Shaping a small helical binder for an acyl-CoA dehydrogenase

The target comes from an acyl-CoA dehydrogenase of the bacterium Ruegeria arenilitoris, and the chain shown may be just one domain of the enzyme.

Target sequence: MAIDIARVSIASGCCGLMQAALDTALSYSKNRKMFGGKNLDLDGIQWMLGEVATDLEASKLLYRKAAESLGTPEGPLMAAHAKRFVPDAAVKAANTCTQVLGGMGLLQPYGLDRLSRLAQMLRIVDGTTEISRVVIGRALQKRAVTLPDLPVPKGFGETG

Starting binder: DDDDDDDDDDETEDSLFIKKITKLILDITEEIIDFAEKFVSEENKKDLKEPKEVIDKARKLLQ

Predicted starting complex, target first:
């Protein structure tokens, strides 16, 4: 119980980091001008920040489901899903937002360097992504027992 | 009674250690959320209320 509680809480904190990174990058990009237009008007910048925005929405849904699952039989698995996915998404979001700001993204007034280090710390605390993959893999093994066997095509499973 | 302190002490010590580490993780995570709020627009600060509520509920469950 306590470990799963910590994992869900870490995922919720990572979403806060992602929101901060995205808002920082948007605020920077809306005012910076390149080639007669704002940096945010560039397709490449929009695609980069769009990926962060989508990952943030997915991360929010995942940790919310994990939080709702605490104390149920699904709780440990949902906590593992959140801990596997959300911290990795937060690290990626911080890196993407730093790239959008270029060299300015590492300056302390923007805070992205600190946000990136905090995302990395939360990725490691209470088990790495690799540990979460083990928990998920074991759950998949159990699920597979309930699935019907597929017919083995002639020649595929007949190696010696 | 003669066995009033034994195997429960070992399980209690491990459980207490896990509780202490979990409390530290919750405290650090909340500090991180407070830091993140500095960079979130006023319109989006409401989106950080839910992560803090998750931590508050987590502290209650831990007790």
């Amino acid at each position: 119980m306590a470990i799963d509680i910590a994992r869900v809480s870490i995922a919720s904190g990572c979403c806060g980091l992602m929101q901060a990174a995205l808002d920082t990058a948007l605020s920077y990009s809306k005012n910076r001008k390149m080639f007669g237009g704002k940096n945010l008007d560039l397709d490449g910048i929009q695609w980069m920040l769009g990926e962060v925005a989508t990952d943030l929405e997915a991360s929010k849904l995942l940790y919310r489901k994990a939080a709702e699952s605490l104390g149920t039989p699904e709780g440990p698995l949902m906590a593992a899903h959140a801990k596997r996915f959300v911290p990795d998404a937060a690290v990626k979001a911080a890196n993407t937002c730093t790239q959008v700001l270029g060299g300015m993204g590492l300056l302390q007034p923007y805070g992205l360097d600190r946000l990136s280090r905090l995302a990395q710390m939360l990725r490691i605390v209470d088990g790495t992504t690799e540990i979460s993959r083990v928990v998920i893999g074991r759950a998949l093994q159990k699920r597979a027992v309930t699935l019907p066997d597929l017919p083995v095509p002639k020649g595929f499973g007949e190696t010696g | 009674d003669d066995d009033d302190d034994d195997d429960d002490d070992d399980e209690t010590e491990d459980s207490l250690f896990i509780k202490k580490i979990t409390k530290l993780i919750l405290d650090i995570t909340e500090e991180i959320i407070d830091f993140a709020e500095k960079f979130v627009s006023e319109e989006n600060k409401k989106d950080l209320k839910e992560p803090k509520e998750v931590i508050d509920k987590a502290r209650k469950l831990l007790q």

The site is mostly helical. It runs along target residues Ala2 to Thr24, a stretch rich in alanine, glycine and serine. To one side lie the target's Leu115, Leu118 and Leu122, and to the other its Lys60, Tyr63 and Arg64. The 63-residue binder covers this surface with two helices joined by a loop.

All structures and binding effects described here are computed rather than measured. In each step a script makes one replacement in the binder, and the result is compared with the baseline, the best design up to that point.

The first step changes valine 54 to alanine in the second helix, where the valine rests against target Ser12 and Tyr63. The predicted result is far worse than the baseline, and the binder can no longer be placed reliably. Alanine is probably too short to fill the space beside the tyrosine ring. The valine stays.

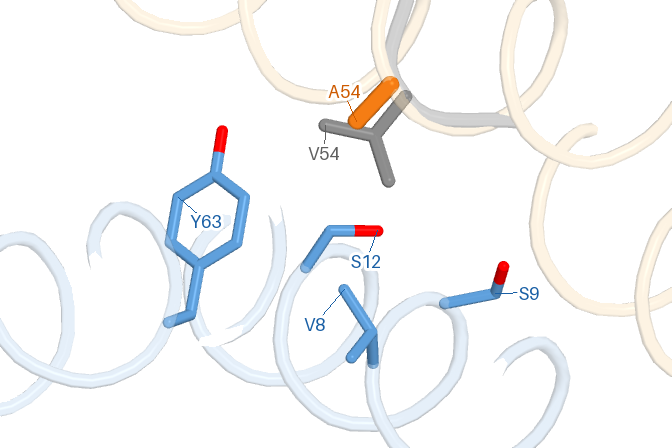
Valine 54 to alanine near target Ser12 and Tyr63, with the old side chain in gray, the new one in orange and target residues in blue. In every panel, a dashed line is a polar contact in that particular model; the text goes by what most predictions agree on, which may be fewer bonds.

Next comes isoleucine 28 to leucine, at a first-helix position that only grazes target Met121. Against the baseline, predicted binding is equivalent. Leucine makes fuller contact with the methionine, but these similarly greasy isomers seem to serve equally well, and isoleucine is retained.

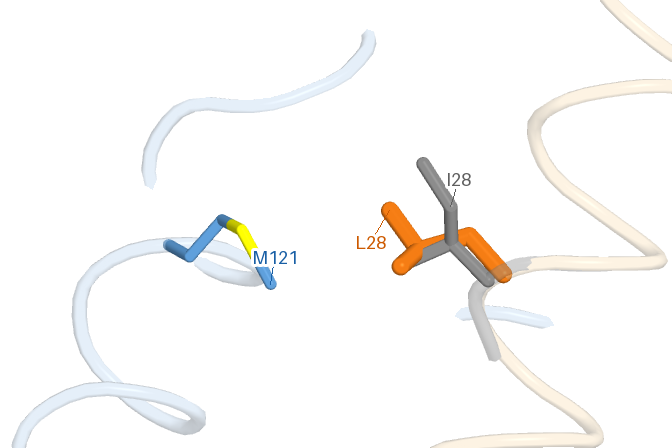
Isoleucine 28 to leucine beside target Met121.

In the loop, the next replacement is asparagine 44 to lysine. The asparagine lies against target Gln19 and hydrogen-bonds to target Asp23. The model indicates a probable impairment. Lysine still meets Gln19 but loses the hydrogen bond, and new contacts elsewhere, with target Ala2, Ala6 and Ala67, do not compensate. A complementary charge seems a poor substitute for a well-placed donor, and the baseline stands.

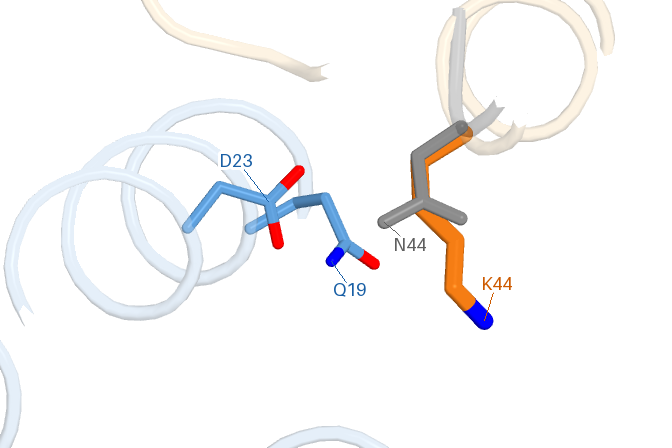
Asparagine 44 to lysine near target Gln19 and Asp23.

The following step takes phenylalanine 35 to serine in the first helix, where the ring sits against target Arg114, Leu115 and Leu118. The complex is predicted to form much less readily, and no dependable arrangement emerges. A small polar side chain would leave this largely nonpolar patch uncovered, which may explain the loss. Serine is dropped.

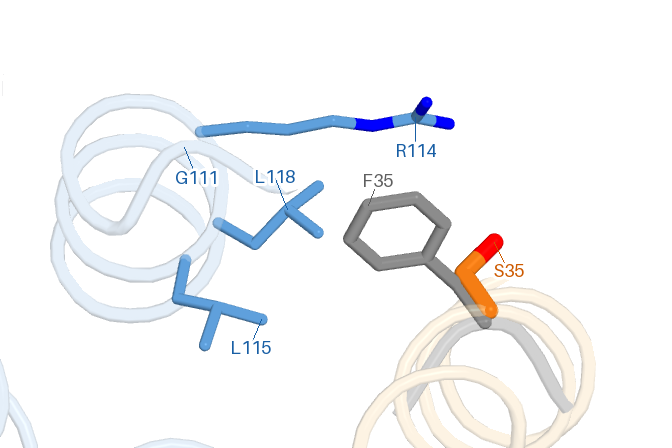
Phenylalanine 35 to serine among target Arg114, Leu115 and Leu118.

Back in the loop, the step is serine 41 to arginine, at a residue whose backbone hydrogen-bonds to target Asp23. The computed result matches the baseline, which is kept. Arginine preserves that bond and also leans against the aspartate. Since the link comes from the main chain, the side chain may matter little.

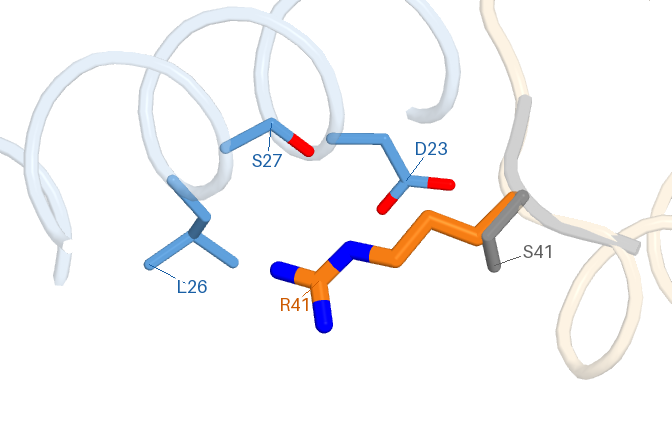
Serine 41 to arginine near target Asp23, Leu26 and Ser27.

Another loop replacement is asparagine 44 to histidine, again at the residue that meets target Gln19 and hydrogen-bonds to Asp23. Predicted binding is about as strong as the baseline's. Histidine touches and hydrogen-bonds to both target residues. Taken with the lysine result, this suggests that keeping the bond to Asp23 is what counts. Asparagine remains.

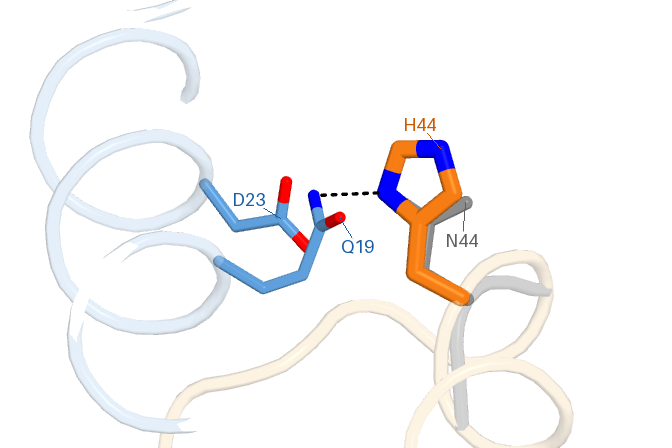
Asparagine 44 to histidine beside target Gln19 and Asp23.

The next step changes leucine 26 to tryptophan in the first helix, where the leucine just brushes target Ser9. A severe impairment is predicted, and the model finds no convincing placement for the binder. So light a contact does not explain the result, though the bulky ring may crowd the target or the binder's own helices. Tryptophan is discarded.

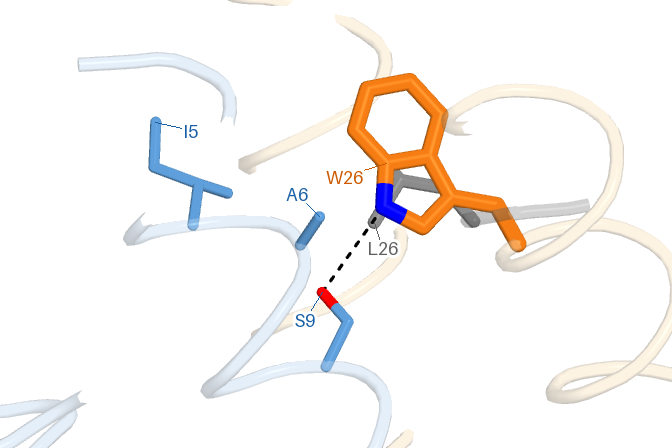
Leucine 26 to tryptophan near target Ile5, Ala6 and Ser9.

The same position, lightly touching target Ser9, is then changed from leucine 26 to arginine. The modelled complex forms far less readily, with no trustworthy structure. Both substitutes are longer and more polar than leucine, so the position may need a compact nonpolar residue, perhaps to support the fold. Leucine is kept.

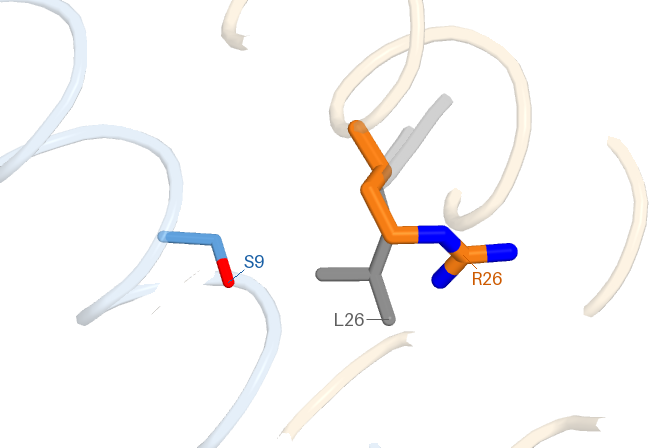
Leucine 26 to arginine beside target Ser9.

In the second helix, the step is leucine 48 to isoleucine, at a residue lying over target Gly16. The prediction is better than the baseline. Isoleucine keeps the glycine contact, while binder Ile55 now reaches target Ser9 and binder Leu62 reaches target Ala2. The altered branching may let the helix settle differently along the site. This design becomes the baseline.

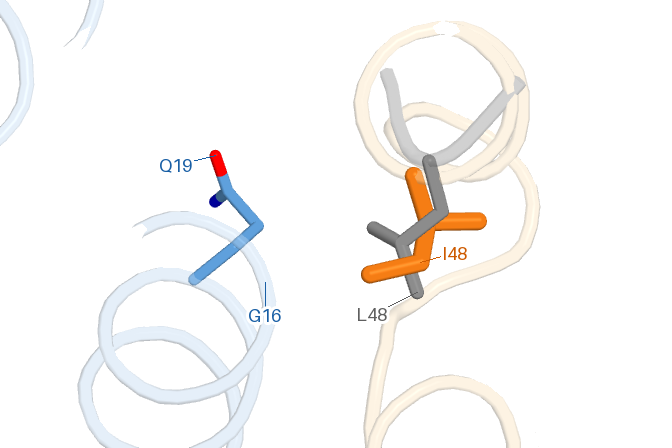
Leucine 48 to isoleucine near target Gly16 and Gln19.

Next is phenylalanine 35 to tyrosine, at the ring that covers target Arg114, Leu115 and Leu118. Predicted affinity is equivalent to the baseline's. Tyrosine covers the same residues, so, in light of the serine result, the large ring appears to matter and the added hydroxyl does not. Phenylalanine stays.

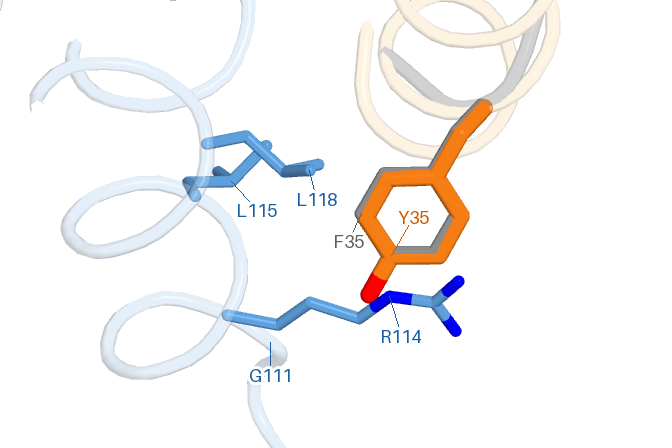
Phenylalanine 35 to tyrosine among target Arg114, Leu115 and Leu118.

The step after that takes threonine 22 to leucine, where the first helix touches target Ala2. The computed effect is a probable impairment. Leucine still meets Ala2, but binder Ile25 loses target Ala6, and binder Val54 and Ile55 lose target Tyr63 and Ser9. The larger side chain may prop the binder away from the surface, and it is not adopted.

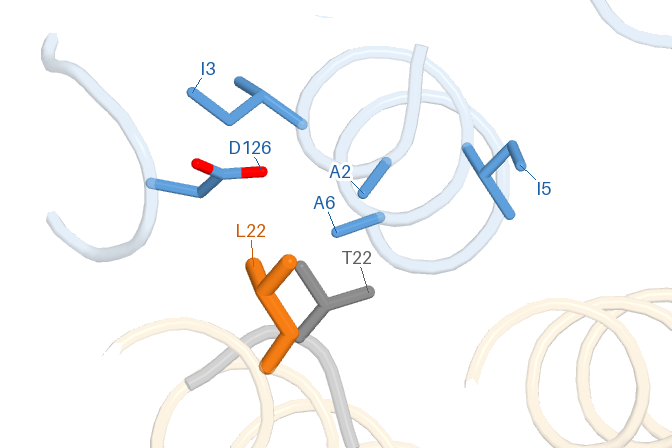
Threonine 22 to leucine near target Ala2, Ile5 and Ala6.

Late in the second helix comes alanine 58 to arginine, at a residue in faint contact with target Ile5 and Ser9. The complex is expected to form much less readily, and the binder's position becomes uncertain. There is probably too little room for a long, charged side chain. The baseline is unchanged.

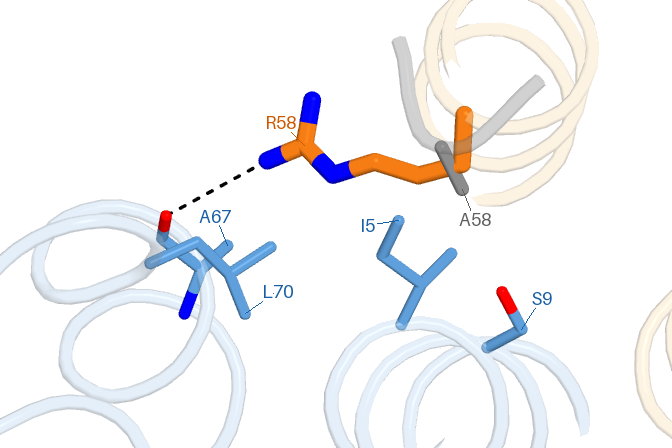
Alanine 58 to arginine near target Ile5, Ser9 and Leu70.

Near the start of that helix, the step is aspartate 47 to threonine. The aspartate forms a salt bridge with target Lys60. The variant is computed to be better than the baseline. Threonine fits against target Cys15, Gln19 and Lys60, hydrogen-bonding to the last two, although binder Glu50 sits less closely against target Arg64 and binder Ile55 leaves target Ser9. A hydroxyl paired with a methyl group seems to suit this mixed surface better than a charge does. Threonine is carried forward.

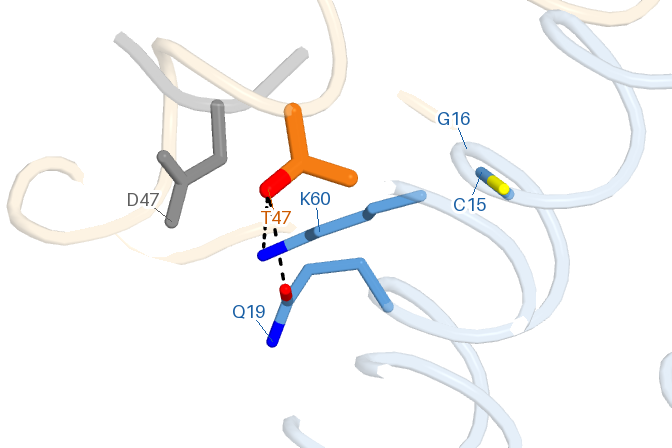
Aspartate 47 to threonine among target Cys15, Gln19 and Lys60.

The next replacement is alanine 36 to glycine in the first helix, where the methyl group rests on target Leu17. Predicted binding is far weaker than the baseline's. Glycine only skims target Ala20 and Leu115, and binder Thr47 loses target Cys15. Removing the methyl probably leaves a gap and may also loosen the helix. Alanine is retained.

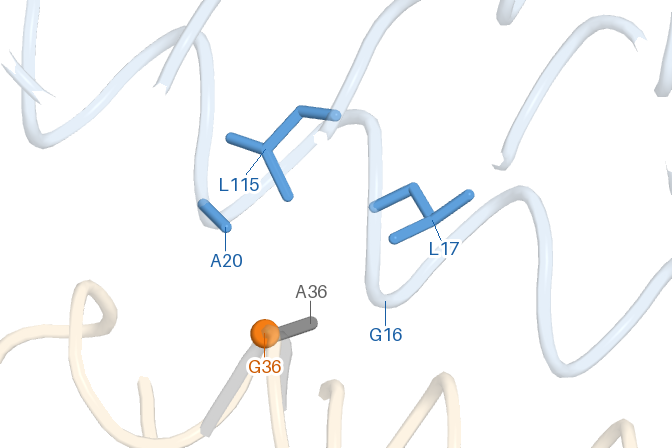
Alanine 36 to glycine near target Leu17, Ala20 and Leu115.

Then comes alanine 58 to leucine, again at the light contact with target Ile5 and Ser9. The model points to an impairment. Leucine presses against target Ile5, Val8 and Ser9, and binder Thr22 and Leu26 gain contacts nearby, but binder Thr47 loses target Cys15 and binder Val54 loses target Ser12. As with arginine, extra bulk seems to unseat the helix, so alanine stays.

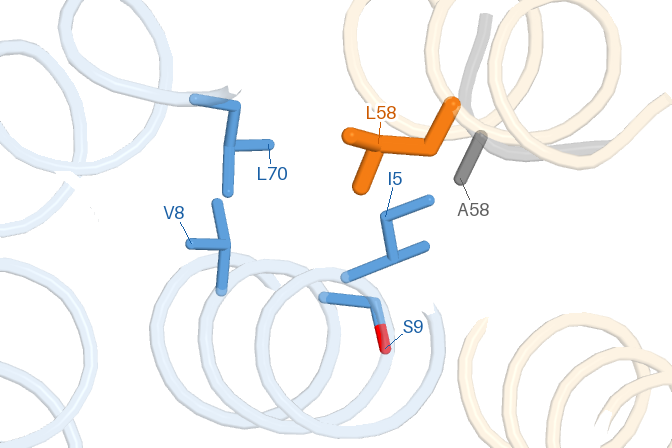
Alanine 58 to leucine among target Ile5, Val8 and Ser9.

In the loop, the step is serine 41 to methionine. In the current baseline, the serine hydrogen-bonds to target Asp23 through both backbone and side chain. The modelled complex forms about as readily as before. Methionine keeps the backbone bond and lies against target Asp23 and Ser27. Like arginine, it suggests that the main chain does the essential work, and serine remains.

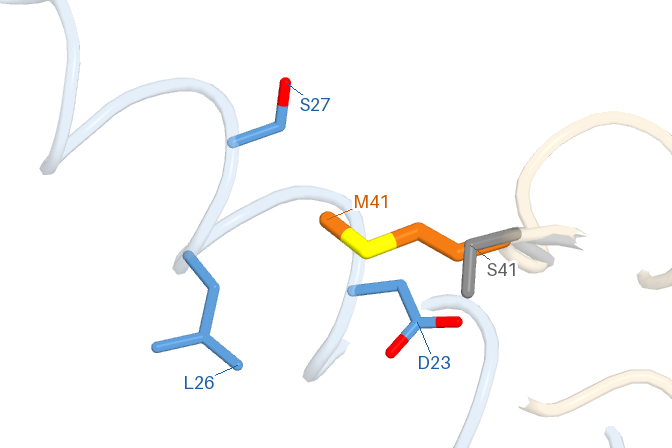
Serine 41 to methionine near target Asp23, Leu26 and Ser27.

The following step changes alanine 36 to glutamate, at the methyl group facing target Leu17. The predicted result is far worse than the baseline. Glutamate touches target Gly16 and Leu17 and hydrogen-bonds to the latter's backbone, while binder Ile32 loses Leu17. Crowding and burial of a charge probably outweigh the new bond. With glycine also disfavored, the space appears sized for alanine, which is kept.

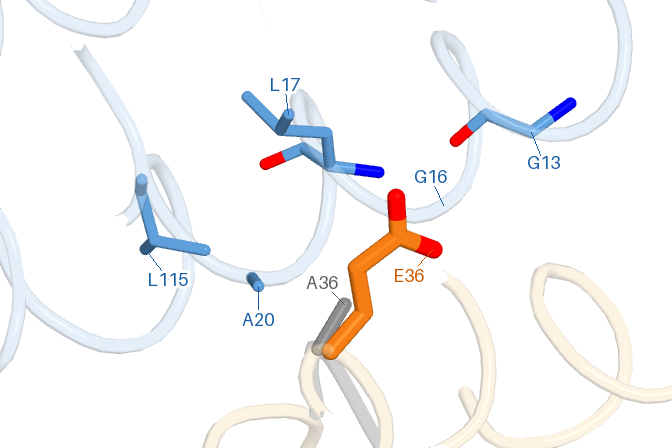
Alanine 36 to glutamate near target Gly13, Gly16 and Leu17.

Within the second helix, the step is proline 51 to alanine, where the proline lies against target Ser12. Predicted binding is stronger than the baseline's. Alanine keeps that contact. Binder Thr22 gains a hydrogen bond to the backbone of target Ala2, binder Asn44 draws closer to target Asp23, and binder Ile55 regains target Ser9. Meanwhile binder Thr47, Ile48 and Glu50 lose their links to target Cys15, Gly16 and Tyr63, respectively. Proline lacks the amide hydrogen a regular helix uses, so the gain may come from a better-formed helix. This becomes the baseline.

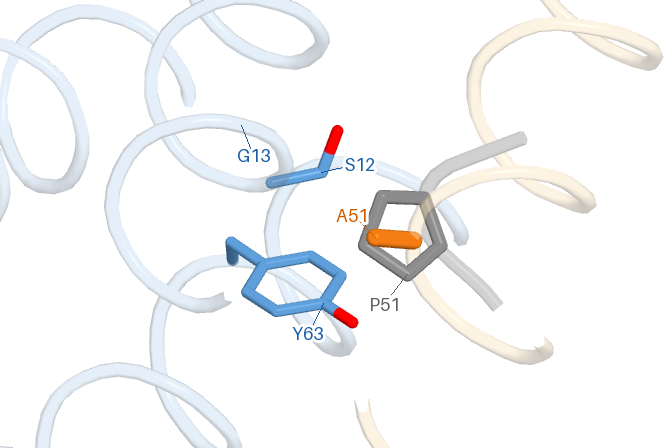
Proline 51 to alanine near target Ser12, Gly13 and Tyr63.

The next step changes isoleucine 33 to leucine, where the first helix covers target Gly13. The prediction is a probable wash. Leucine covers the same glycine, while binder Ile48 recovers target Gly16 and binder Ile55 loses target Ser9. Either isomer seems adequate, and isoleucine stays.

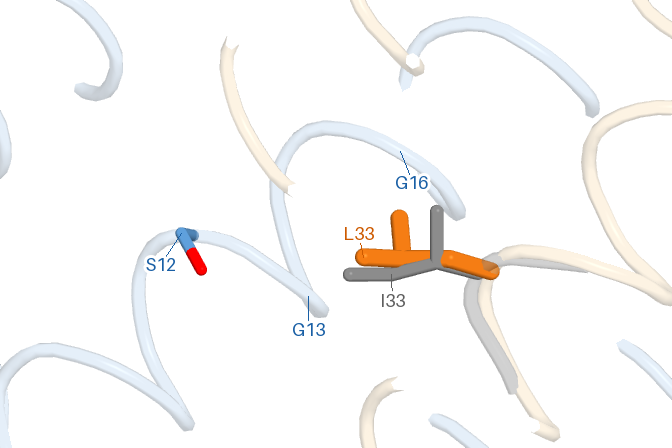
Isoleucine 33 to leucine near target Ser12, Gly13 and Gly16.

The best design overall carries leucine 48 to isoleucine, aspartate 47 to threonine and proline 51 to alanine, all in the second helix. It is predicted to bind far better than the starting design, with a confidently modelled interface.

Final binder: DDDDDDDDDDETEDSLFIKKITKLILDITEEIIDFAEKFVSEENKKTIKEAKEVIDKARKLLQ

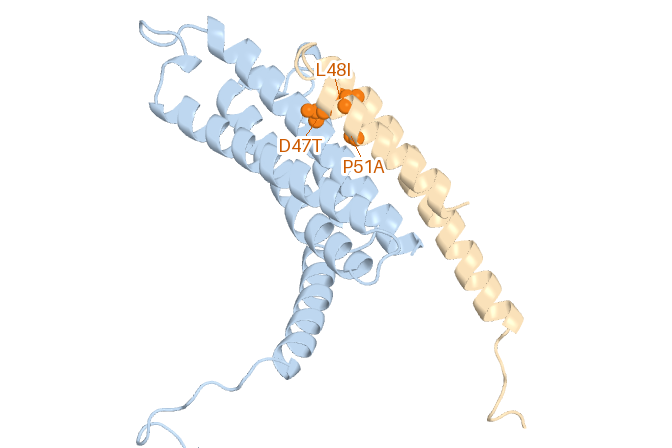
The whole final complex, with the target in pale blue, the binder in pale orange and the side chains that differ from the start as orange spheres.

For this target, the predictions favor a nonpolar face graded in size. The binder needs an aromatic ring at position 35 against target Arg114, Leu115 and Leu118, valine at 54 beside target Ser12 and Tyr63, and leucine at 26. Binder Ile25, Ile32 and Phe39 also carry the modelled interface, though they are untested. Small residues are favored close to the target's first helix, with alanine at binder positions 36, 51 and 58 and threonine at 22. Isoleucine is preferred at 48, while either it or leucine serves at 28 and 33.

At the polar end, the predictions favor binder Thr47 bonding to target Gln19 and Lys60, and hydrogen bonds to target Asp23 from asparagine or histidine at binder position 44 and from the backbone at 41. They count against stripping down the side chains at 35, 36 or 54, adding bulk or charge at 22, 26, 36 or 58, lysine at 44 and proline at 51. Extra contacts alone do not ensure tighter predicted binding.